A tryptophan sits among methionines and isoleucines in a mostly helical site on the target, L-2-amino-thiazoline-4-carboxylic acid hydrolase from Spirochaetota. The binder is a nanobody, numbered sequentially along its chain. All structures here are computed rather than measured, as is every verdict on whether binding rises, falls or holds.

Target: MLSEADKRTIVQKLELIDYLYQRHGQAILDDVGRLESGRMHAIWVDIKSGANGPEDLLNVLWRDMGGEMGMAWTERRDEAGWLRLRCTSCPFADLARAHGYAAAGYALFCAGDHGIVSGFNPELEFSRSTTLMAGDDCCDHAYRLRGG

Starting nanobody: QVQLVESGGGSVQAGGSLRLSCAASGSTYLIARVGWFRQAPGKEREGVAALTPRDGSTYYADSVKGRFTVSLDNAKNTVYLQMNSLKPEDTALYYCAAKGINLGAAGRFGLEDYWGQGTQVTVSA

Structure prediction before any mutation:
């Protein structure tokens, strides 16, 4: 759960990123996203949980850490082998959007998910087409082992 | 608020054996690397043995190769150091250390270093 001190820190970072974004354009957000994705990859490359499959990622990223952060989601598994999430509550999206910093928020918090997945297991496919941060109804994260 | 707690230290005669344990507890976190260090009086702390859970790789200082074995019990979140053929020069305060991911400030992931308080090993001639 985000403390009031955490919220202040987040807003200060988003404000700085948004200021640069307004002055210099999309390249700023692209750079922030690349930096965060690279940082996530470097951190997650050494992590082991079970066979590092989709269910293992669900356990460590969502059930453990997402629960601690206050995320809310549902899960389903389809016939094509996808573990699909429907995330309907994200405190980071709420905070960024309340201050008008959604674009900066995506770069700082959402872009890194690609790095998490690639670091955790390069054989995982990651799909996401909607996010709460962008104003959609949900984040639709999906994970699948690349066909064997 | 991750805590590492060492146990298993004590006094033994040269040639004897000891098994150190390091139990991790506290907030949710994921271990990227874990190891054992030691510090004898008046000397710098030195790495003794380490384990990388992702690939199971291990490291041993030359002075302990063949005598010490590091291992991990995932179910108990516990790392062990089996010390055989102990010598007086193995006498030191032994520390468990880990590098792991947890939620940092503002809910962002970070790598953090954690250290135990140490457990004394004394080897008599």
């Amino acid at each position: 759960m985000l403390s009031e001190a955490d919220k202040r820190t987040i807003v200060q970072k988003l404000e700085l990123i948004d200021y640069l974004y307004q002055r210099h354009g999309q390249a700023i957000l692209d750079d922030v996203g690349r930096l965060e994705s690279g940082r996530m990859h470097a951190i997650w490359v050494d992590i082991k949980s079970g066979a590092n499959g989709p269910e293992d990622l669900l356990n460590v990223l969502w059930r453990d850490m997402g629960g601690e952060m206050g995320m809310a989601w549902t899960e389903r598994r389809d016939e094509a082998g996808w573990l699909r999430l429907r995330c309907t509550s994200c405190p980071f999206a709420d905070l960024a959007r309340a201050h008008g910093y959604a674009a900066a928020g995506y770069a700082l918090f959402c872009a890194g998910d690609h790095g998490i997945v690639s670091g955790f297991n390069p054989e995982l496919e990651f799909s996401r087409s909607t996010t709460l941060m962008a104003g959609d109804d949900c984040c639709d994260h999906a994970y699948r082992l690349r066909g064997g | 608020q991750v805590q590492l707690v060492e146990s298993g230290g004590g006094s033994v005669q040269a040639g004897g054996s000891l098994r150190l344990s390091c139990a991790a507890s506290g907030s949710t976190y994921l271990i990227a690397r874990v190891g054992w260090f030691r510090q004898a009086p008046g000397k710098e702390r030195e790495g003794v043995a380490a384990l990388t859970p992702r690939d199971g790789s291990t490291y041993y200082a030359d002075s302990v190769k063949g005598r010490f074995t590091v291992s991990l019990d995932n179910a108990k979140n516990t790392v062990y150091l089996q010390m055989n053929s102990l010598k007086p020069e193995d006498t030191a305060l032994y520390y468990c250390a880990a590098k792991g991911i947890n939620l940092g400030a503002a809910g962002r992931f970070g790598l953090e270093d954690y250290w135990g308080q140490g457990t004394q090993v004394t080897v008599s001639a």

Each mutant is compared with its parent, the best design so far.

## Mutant 1

Are Leu30Arg, Lys99Gln and Arg108Lys likely to hurt the interaction? No, they are predicted to help, and this mutant becomes the parent. In CDR1, Arg30 trades leucine's packing against target Trp44, Ile47 and Val60 for salt bridges to Asp64 and Glu68. In CDR3, Arg108 pairs with target Glu36 but lies near the positive Lys13 and Arg39, whereas lysine reaches target Asp113, Phe92 and Phe109. Position 99 makes no lasting contact. Better charge matching at either site may explain the gain.

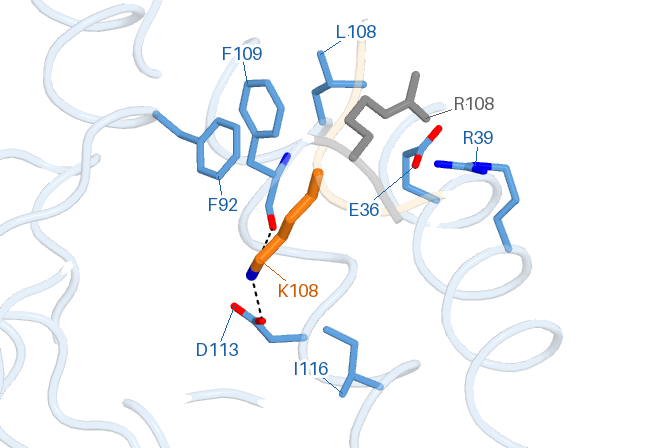
Arg108Lys, with the old side chain gray, the new one orange, and target residues including Glu36, Arg39 and Asp113 blue. Each close-up shows one of several predicted models, with close polar atoms joined by dashes; the discussion ignores those that don't recur across predictions.

## Mutant 2

With Gly107Thr, Lys108His and Leu111Met, would the complex be more or less stable? Less stable, by prediction. His108 keeps the aromatic packing but loses the salt bridge to target Asp113, a plausible cost of a shorter, mostly neutral side chain. Position 107 still only grazes the target, and Met111, like leucine, rests on target Ile43.

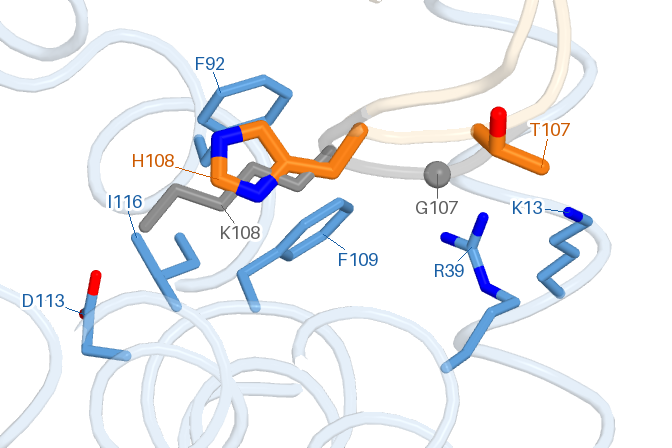
Lys108His and Gly107Thr beside target Phe92, Phe109 and Asp113.

## Mutant 3

Do Pro53Ala and Ile101Leu tighten or loosen the modelled complex? They loosen it. Ile101 touches target Ile43, Trp44, Ile47 and Met65, while leucine here keeps only Trp44. Position 53 remains marginal, but its CDR2 neighbours Thr52 and Arg54 lose packing. New polar contacts from binder Ala106 and Lys108 apparently cannot compensate, and either substitution could be responsible.

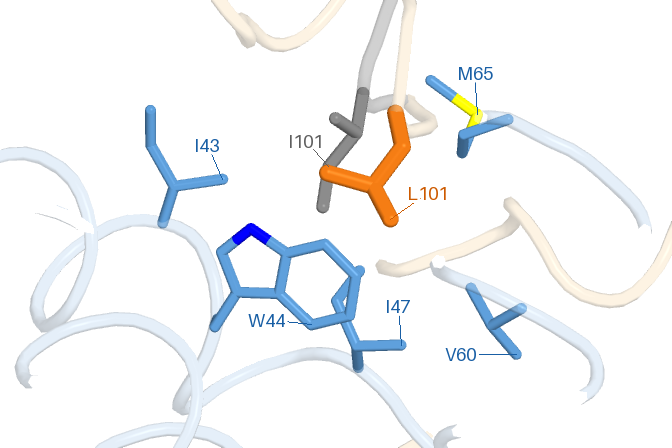
Ile101Leu beside target Ile43, Trp44, Ile47 and Met65.

## Mutant 4

Ser27Tyr with Lys108Leu: gain, loss or wash? A large predicted loss, with no reliable placement of the binder. The parent's Ser27 hydrogen-bonds to target Asp64, and its Lys108 pairs with target Asp113. Leucine cannot form that salt bridge, and tyrosine may fit poorly in serine's place.

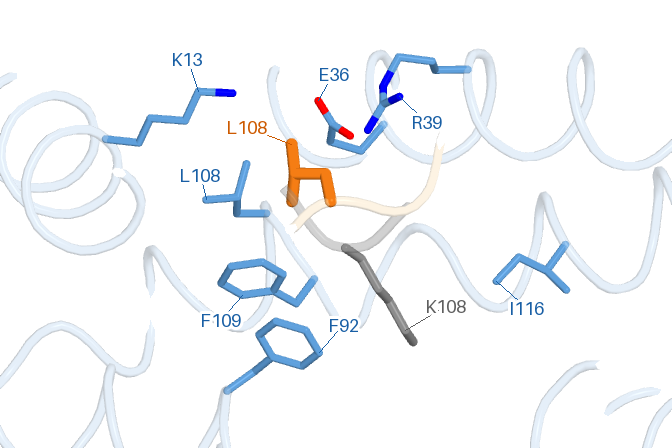
Lys108Leu among target Glu36, Phe92 and Phe109.

## Mutant 5

Would Arg33Lys and Arg54Asn harm binding? Yes, the prediction is much worse. Lys33 preserves the salt bridge to target Asp46. However, Arg54 hydrogen-bonds to the backbone of target Val45, Ile47 and Phe120, and asparagine keeps only the Val45 bond. Arginine's reach and multiple donors probably matter here.

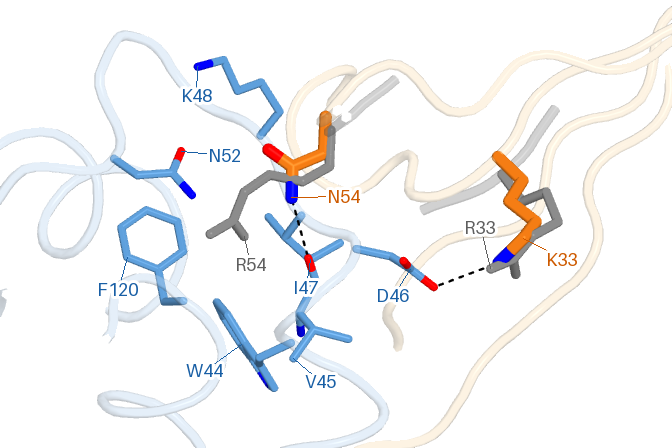
Arg54Asn and Arg33Lys near target Val45, Asp46, Ile47 and Phe120.

## Mutant 6

Would Ser27Pro and Ile101Asp raise or lower stability? Predicted stability falls sharply, and the binder's position becomes uncertain. Proline lacks the hydroxyl that bonds to target Asp64, while aspartate would bring charge into the hydrophobic patch around target Trp44.

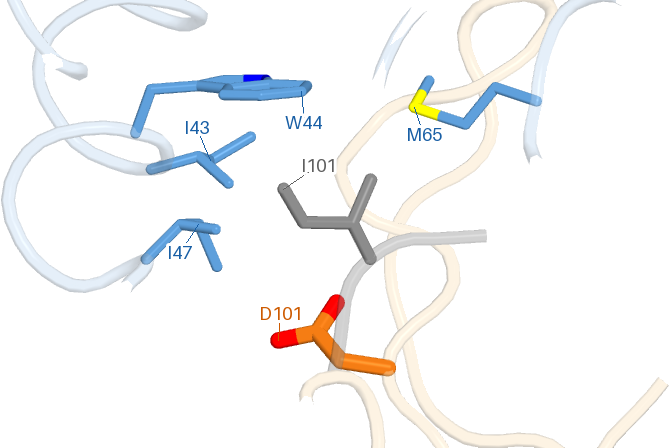
Ile101Asp beside target Ile43, Trp44, Ile47 and Met65.

## Mutant 7

In the model, do Tyr29Lys and Asn102Ser tighten or loosen the complex? They tighten it, and both are carried forward. Lys29 keeps tyrosine's contact with target Val60 and adds Asn59, while position 102 shifts its glancing contact from target Glu68 to Met65. Binder Arg54 gains a backbone bond to target Gly119, and binder Arg30 and Leu103 add packing, so the benefit may be partly indirect.

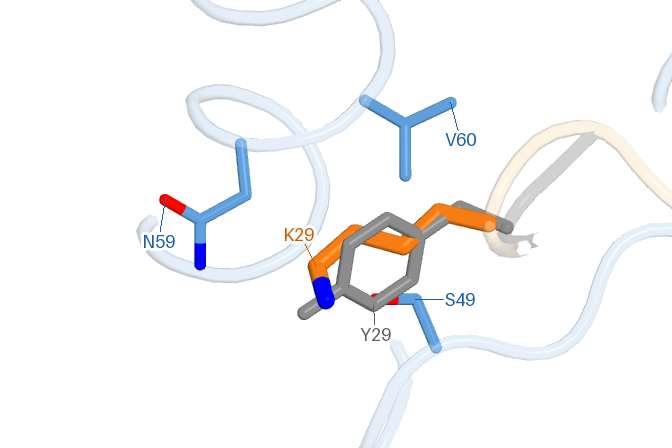
Tyr29Lys near target Ser49, Asn59 and Val60.

## Mutant 8

Are Ser27Met, Lys29Leu and Arg54Tyr a gain, a loss or a wash? A heavy computed loss, without a trustworthy structure. Tyrosine probably cannot reproduce Arg54's hydrogen bonds to the target backbone. Serine's bond to target Asp64 and lysine's packing on target Asn59 and Val60 are also at stake.

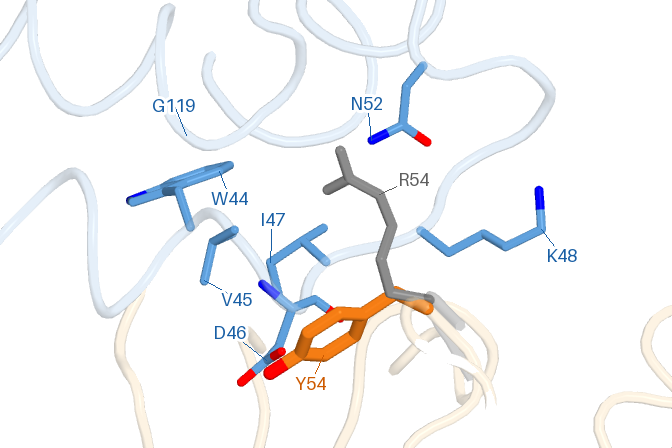
Arg54Tyr laid onto the parent's pose, near target Val45, Ile47 and Gly119.

## Mutant 9

Should Arg30His, Ile101Val and Leu103Met be expected to hurt? Yes, predicted binding suffers greatly. His30 loses the salt bridges to target Asp64 and Glu68, and the smaller Val101 no longer reaches target Trp44. Met103 exchanges target Glu68 for Phe92. The first two changes look costliest, though neither is isolated.

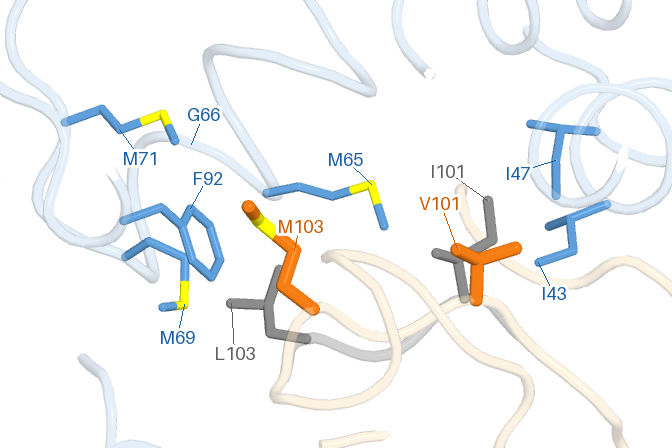
Ile101Val and Leu103Met beside target Ile47, Met65, Met69 and Phe92.

## Mutant 10

If Ser102Tyr and Phe109His enter the binder, is the complex more or less stable? Much less stable in the model. Binder Phe109 nestles among target Met40, Trp44, Leu61, Met65, Met69 and Ile116. Histidine gains a hydrogen bond to Trp44 but loses Leu61 and Met69, suggesting that this pocket prefers a larger, nonpolar ring. Tyr102 finds no steady partner.

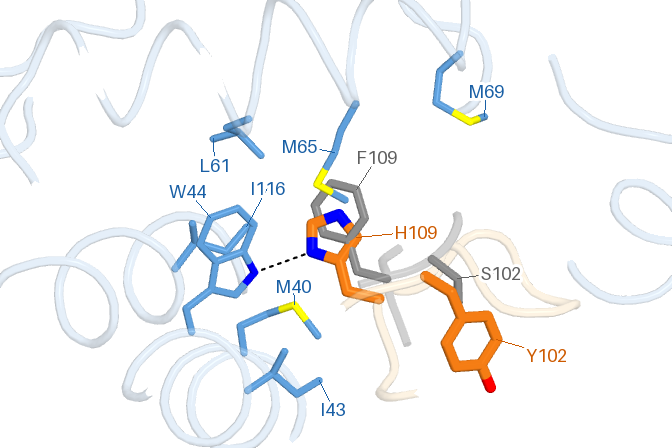
Phe109His and Ser102Tyr with target Met40, Trp44, Leu61 and Met69.

## Mutant 11

Do Ser27Arg and Leu103Tyr make the computed complex tighter or looser? Neither, as it is about unchanged, and the parent stays. Arg27 turns the hydrogen bond to target Asp64 into a salt bridge. Tyr103 swaps target Glu68 for Phe92 and bonds to the Met65 backbone. Binder Ile101 and Phe109 lose some methionine packing, perhaps offsetting these gains.

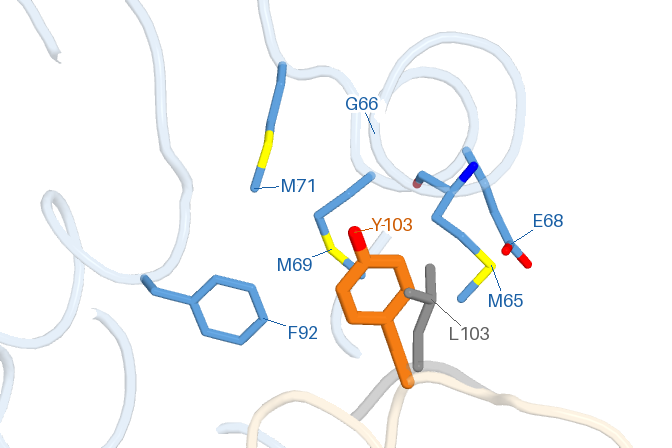
Leu103Tyr beside target Met65, Glu68, Met69 and Phe92.

## Mutant 12

A quick check on Ser27Pro with Ile101Gly: gain, loss or wash? A large predicted loss, leaving no dependable binding geometry. Glycine removes the side chain that covers target Ile43, Trp44, Ile47 and Met65, and proline removes the hydroxyl facing target Asp64. Both may contribute.

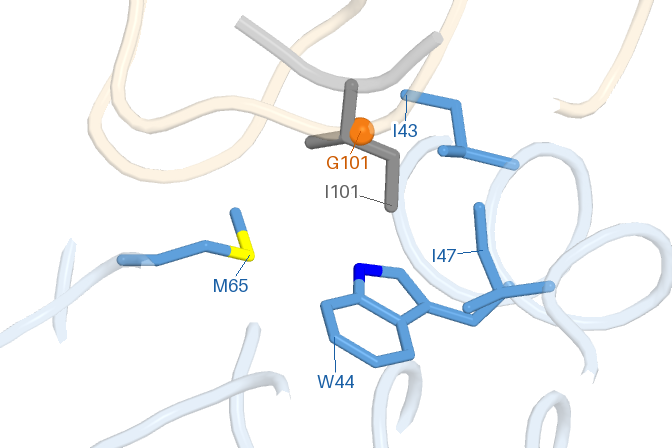
Ile101Gly beside target Ile43, Trp44, Ile47 and Met65.

## Mutant 13

Are Ile101Leu and Glu112Lys likely to weaken binding? No, they are predicted to strengthen it, giving a new parent. Leu101 gives up target Ile43 but holds Trp44, Ile47 and Met65, and binder Ala105 gains target Thr9. Position 112 has no persistent contact before or after, so the contacts do not readily explain the gain. Comparison with mutant 3 suggests that leucine's fit depends on the substitutions around it.

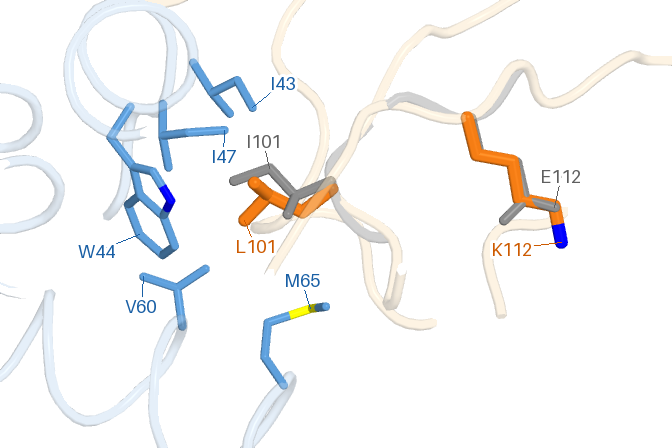
Ile101Leu and Glu112Lys with target Trp44, Ile47 and Met65.

## Mutant 14

Would Arg54Asp and Leu101Tyr leave the complex more or less stable? Far less stable by computation, with no convincing docked arrangement. Aspartate cannot replace arginine as a donor to the target's backbone carbonyls, and tyrosine may crowd leucine's place beside target Trp44.

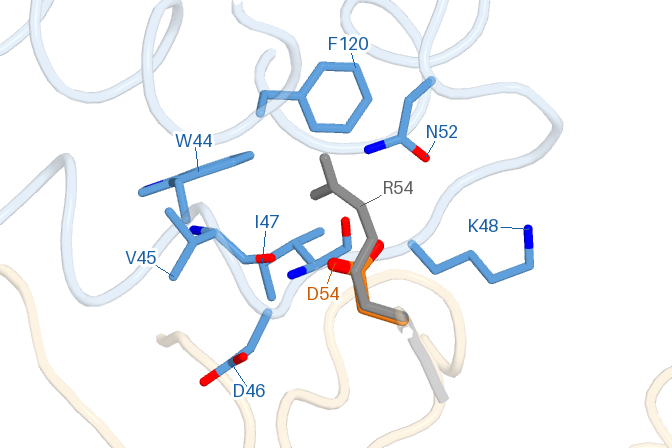
Arg54Asp laid onto the parent's pose, near target Val45, Asp46 and Phe120.

## Mutant 15

Do Thr52Ser, Arg54Gln and Ser102Ala tighten or loosen the modelled complex? They loosen it greatly. Gln54 bonds to the backbone of target Val45 but not Ile47 or Phe120, echoing asparagine and again pointing to a need for arginine. Ser52 loses threonine's packing on target Asp46, while position 102 still just brushes target Met65.

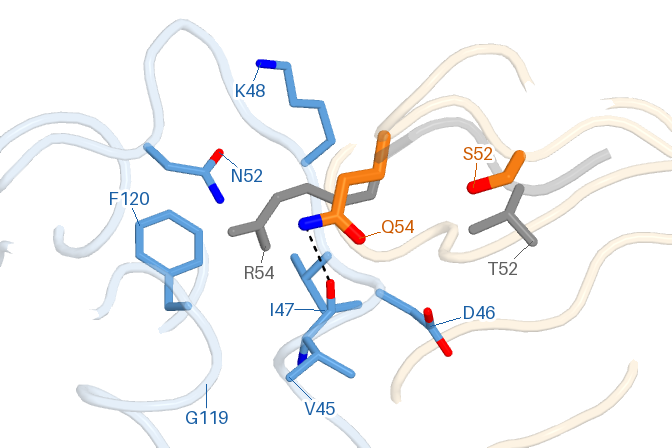
Arg54Gln and Thr52Ser near target Val45, Asp46, Ile47 and Phe120.

## Mutant 16

Arg30Lys with Leu101Ala: gain, loss or wash? A steep predicted loss. Despite keeping its charge, position 30 loses the salt bridges to target Asp64 and Glu68, so arginine's shape seems to matter. Ala101 also falls short of target Trp44 and Ile47. Both new residues retain only target Met65.

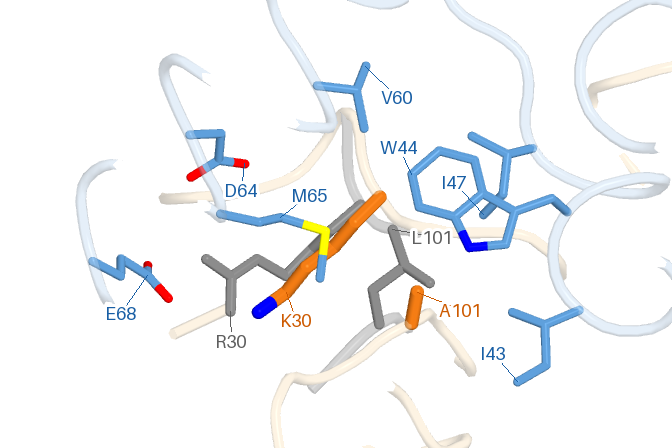
Arg30Lys and Leu101Ala with target Trp44, Ile47, Asp64 and Glu68.

## Mutant 17

Would Ser27Asn, Arg30Lys and Leu101Asp hurt the interaction? Yes, severely in the prediction, which cannot place the binder reliably. Both of the parent's partners for target Asp64 change, and a carboxylate replaces leucine beside target Trp44, where burying charge is probably costly.

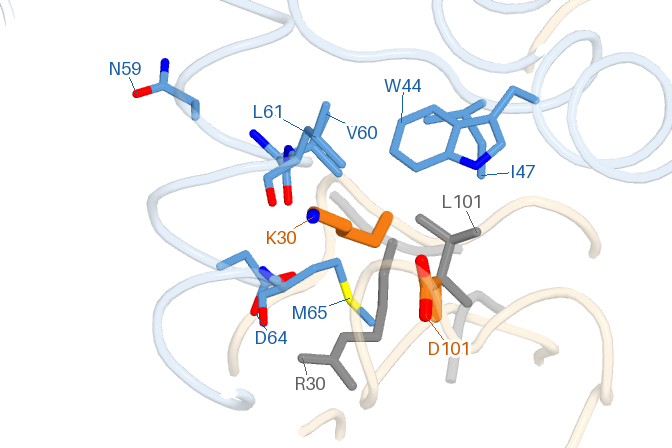
Arg30Lys and Leu101Asp laid onto the parent's pose, near target Trp44, Asp64 and Met65.

## The resulting design

Mutant 13 is the best overall, with a confidently modelled interface and far better predicted binding than the start. It carries Tyr29Lys, Leu30Arg, Lys99Gln, Ile101Leu, Asn102Ser, Arg108Lys and Glu112Lys.

Final nanobody: QVQLVESGGGSVQAGGSLRLSCAASGSTKRIARVGWFRQAPGKEREGVAALTPRDGSTYYADSVKGRFTVSLDNAKNTVYLQMNSLKPEDTALYYCAAQGLSLGAAGKFGLKDYWGQGTQVTVSA

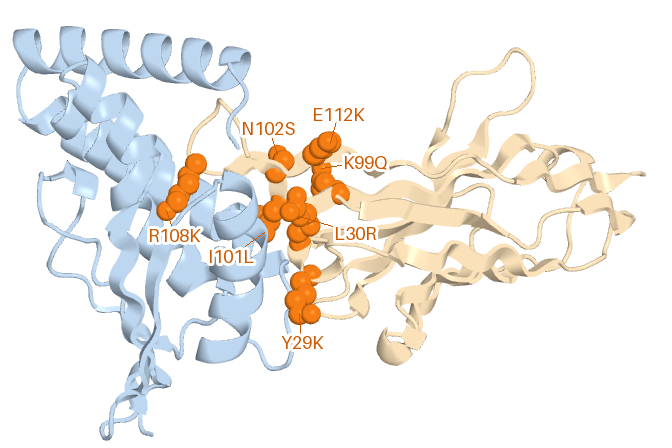
The final complex, with the target pale blue, the binder pale orange and side chains that differ from the start as orange spheres.

What does this target want from a binder? Because substitutions come in groups, each preference is an inference. The predictions favor a hydrophobic centre, with binder Phe109 and a leucine or isoleucine at 101 against target Trp44 and Met65, and binder Leu103 alongside. Around it, they favor binder Arg54 bonding to the target backbone, and positive side chains meeting the target's acids: Arg30 with Asp64 and Glu68, Arg33 with Asp46, and Lys108 with Asp113. Binder positions 27 and 103 show some latitude, accepting arginine and tyrosine together.

The predictions disfavor replacing binder Arg54, exchanging Arg30 for histidine or even lysine, removing the charge at 108, putting histidine at 109, or making 101 small, acidic or as bulky as tyrosine.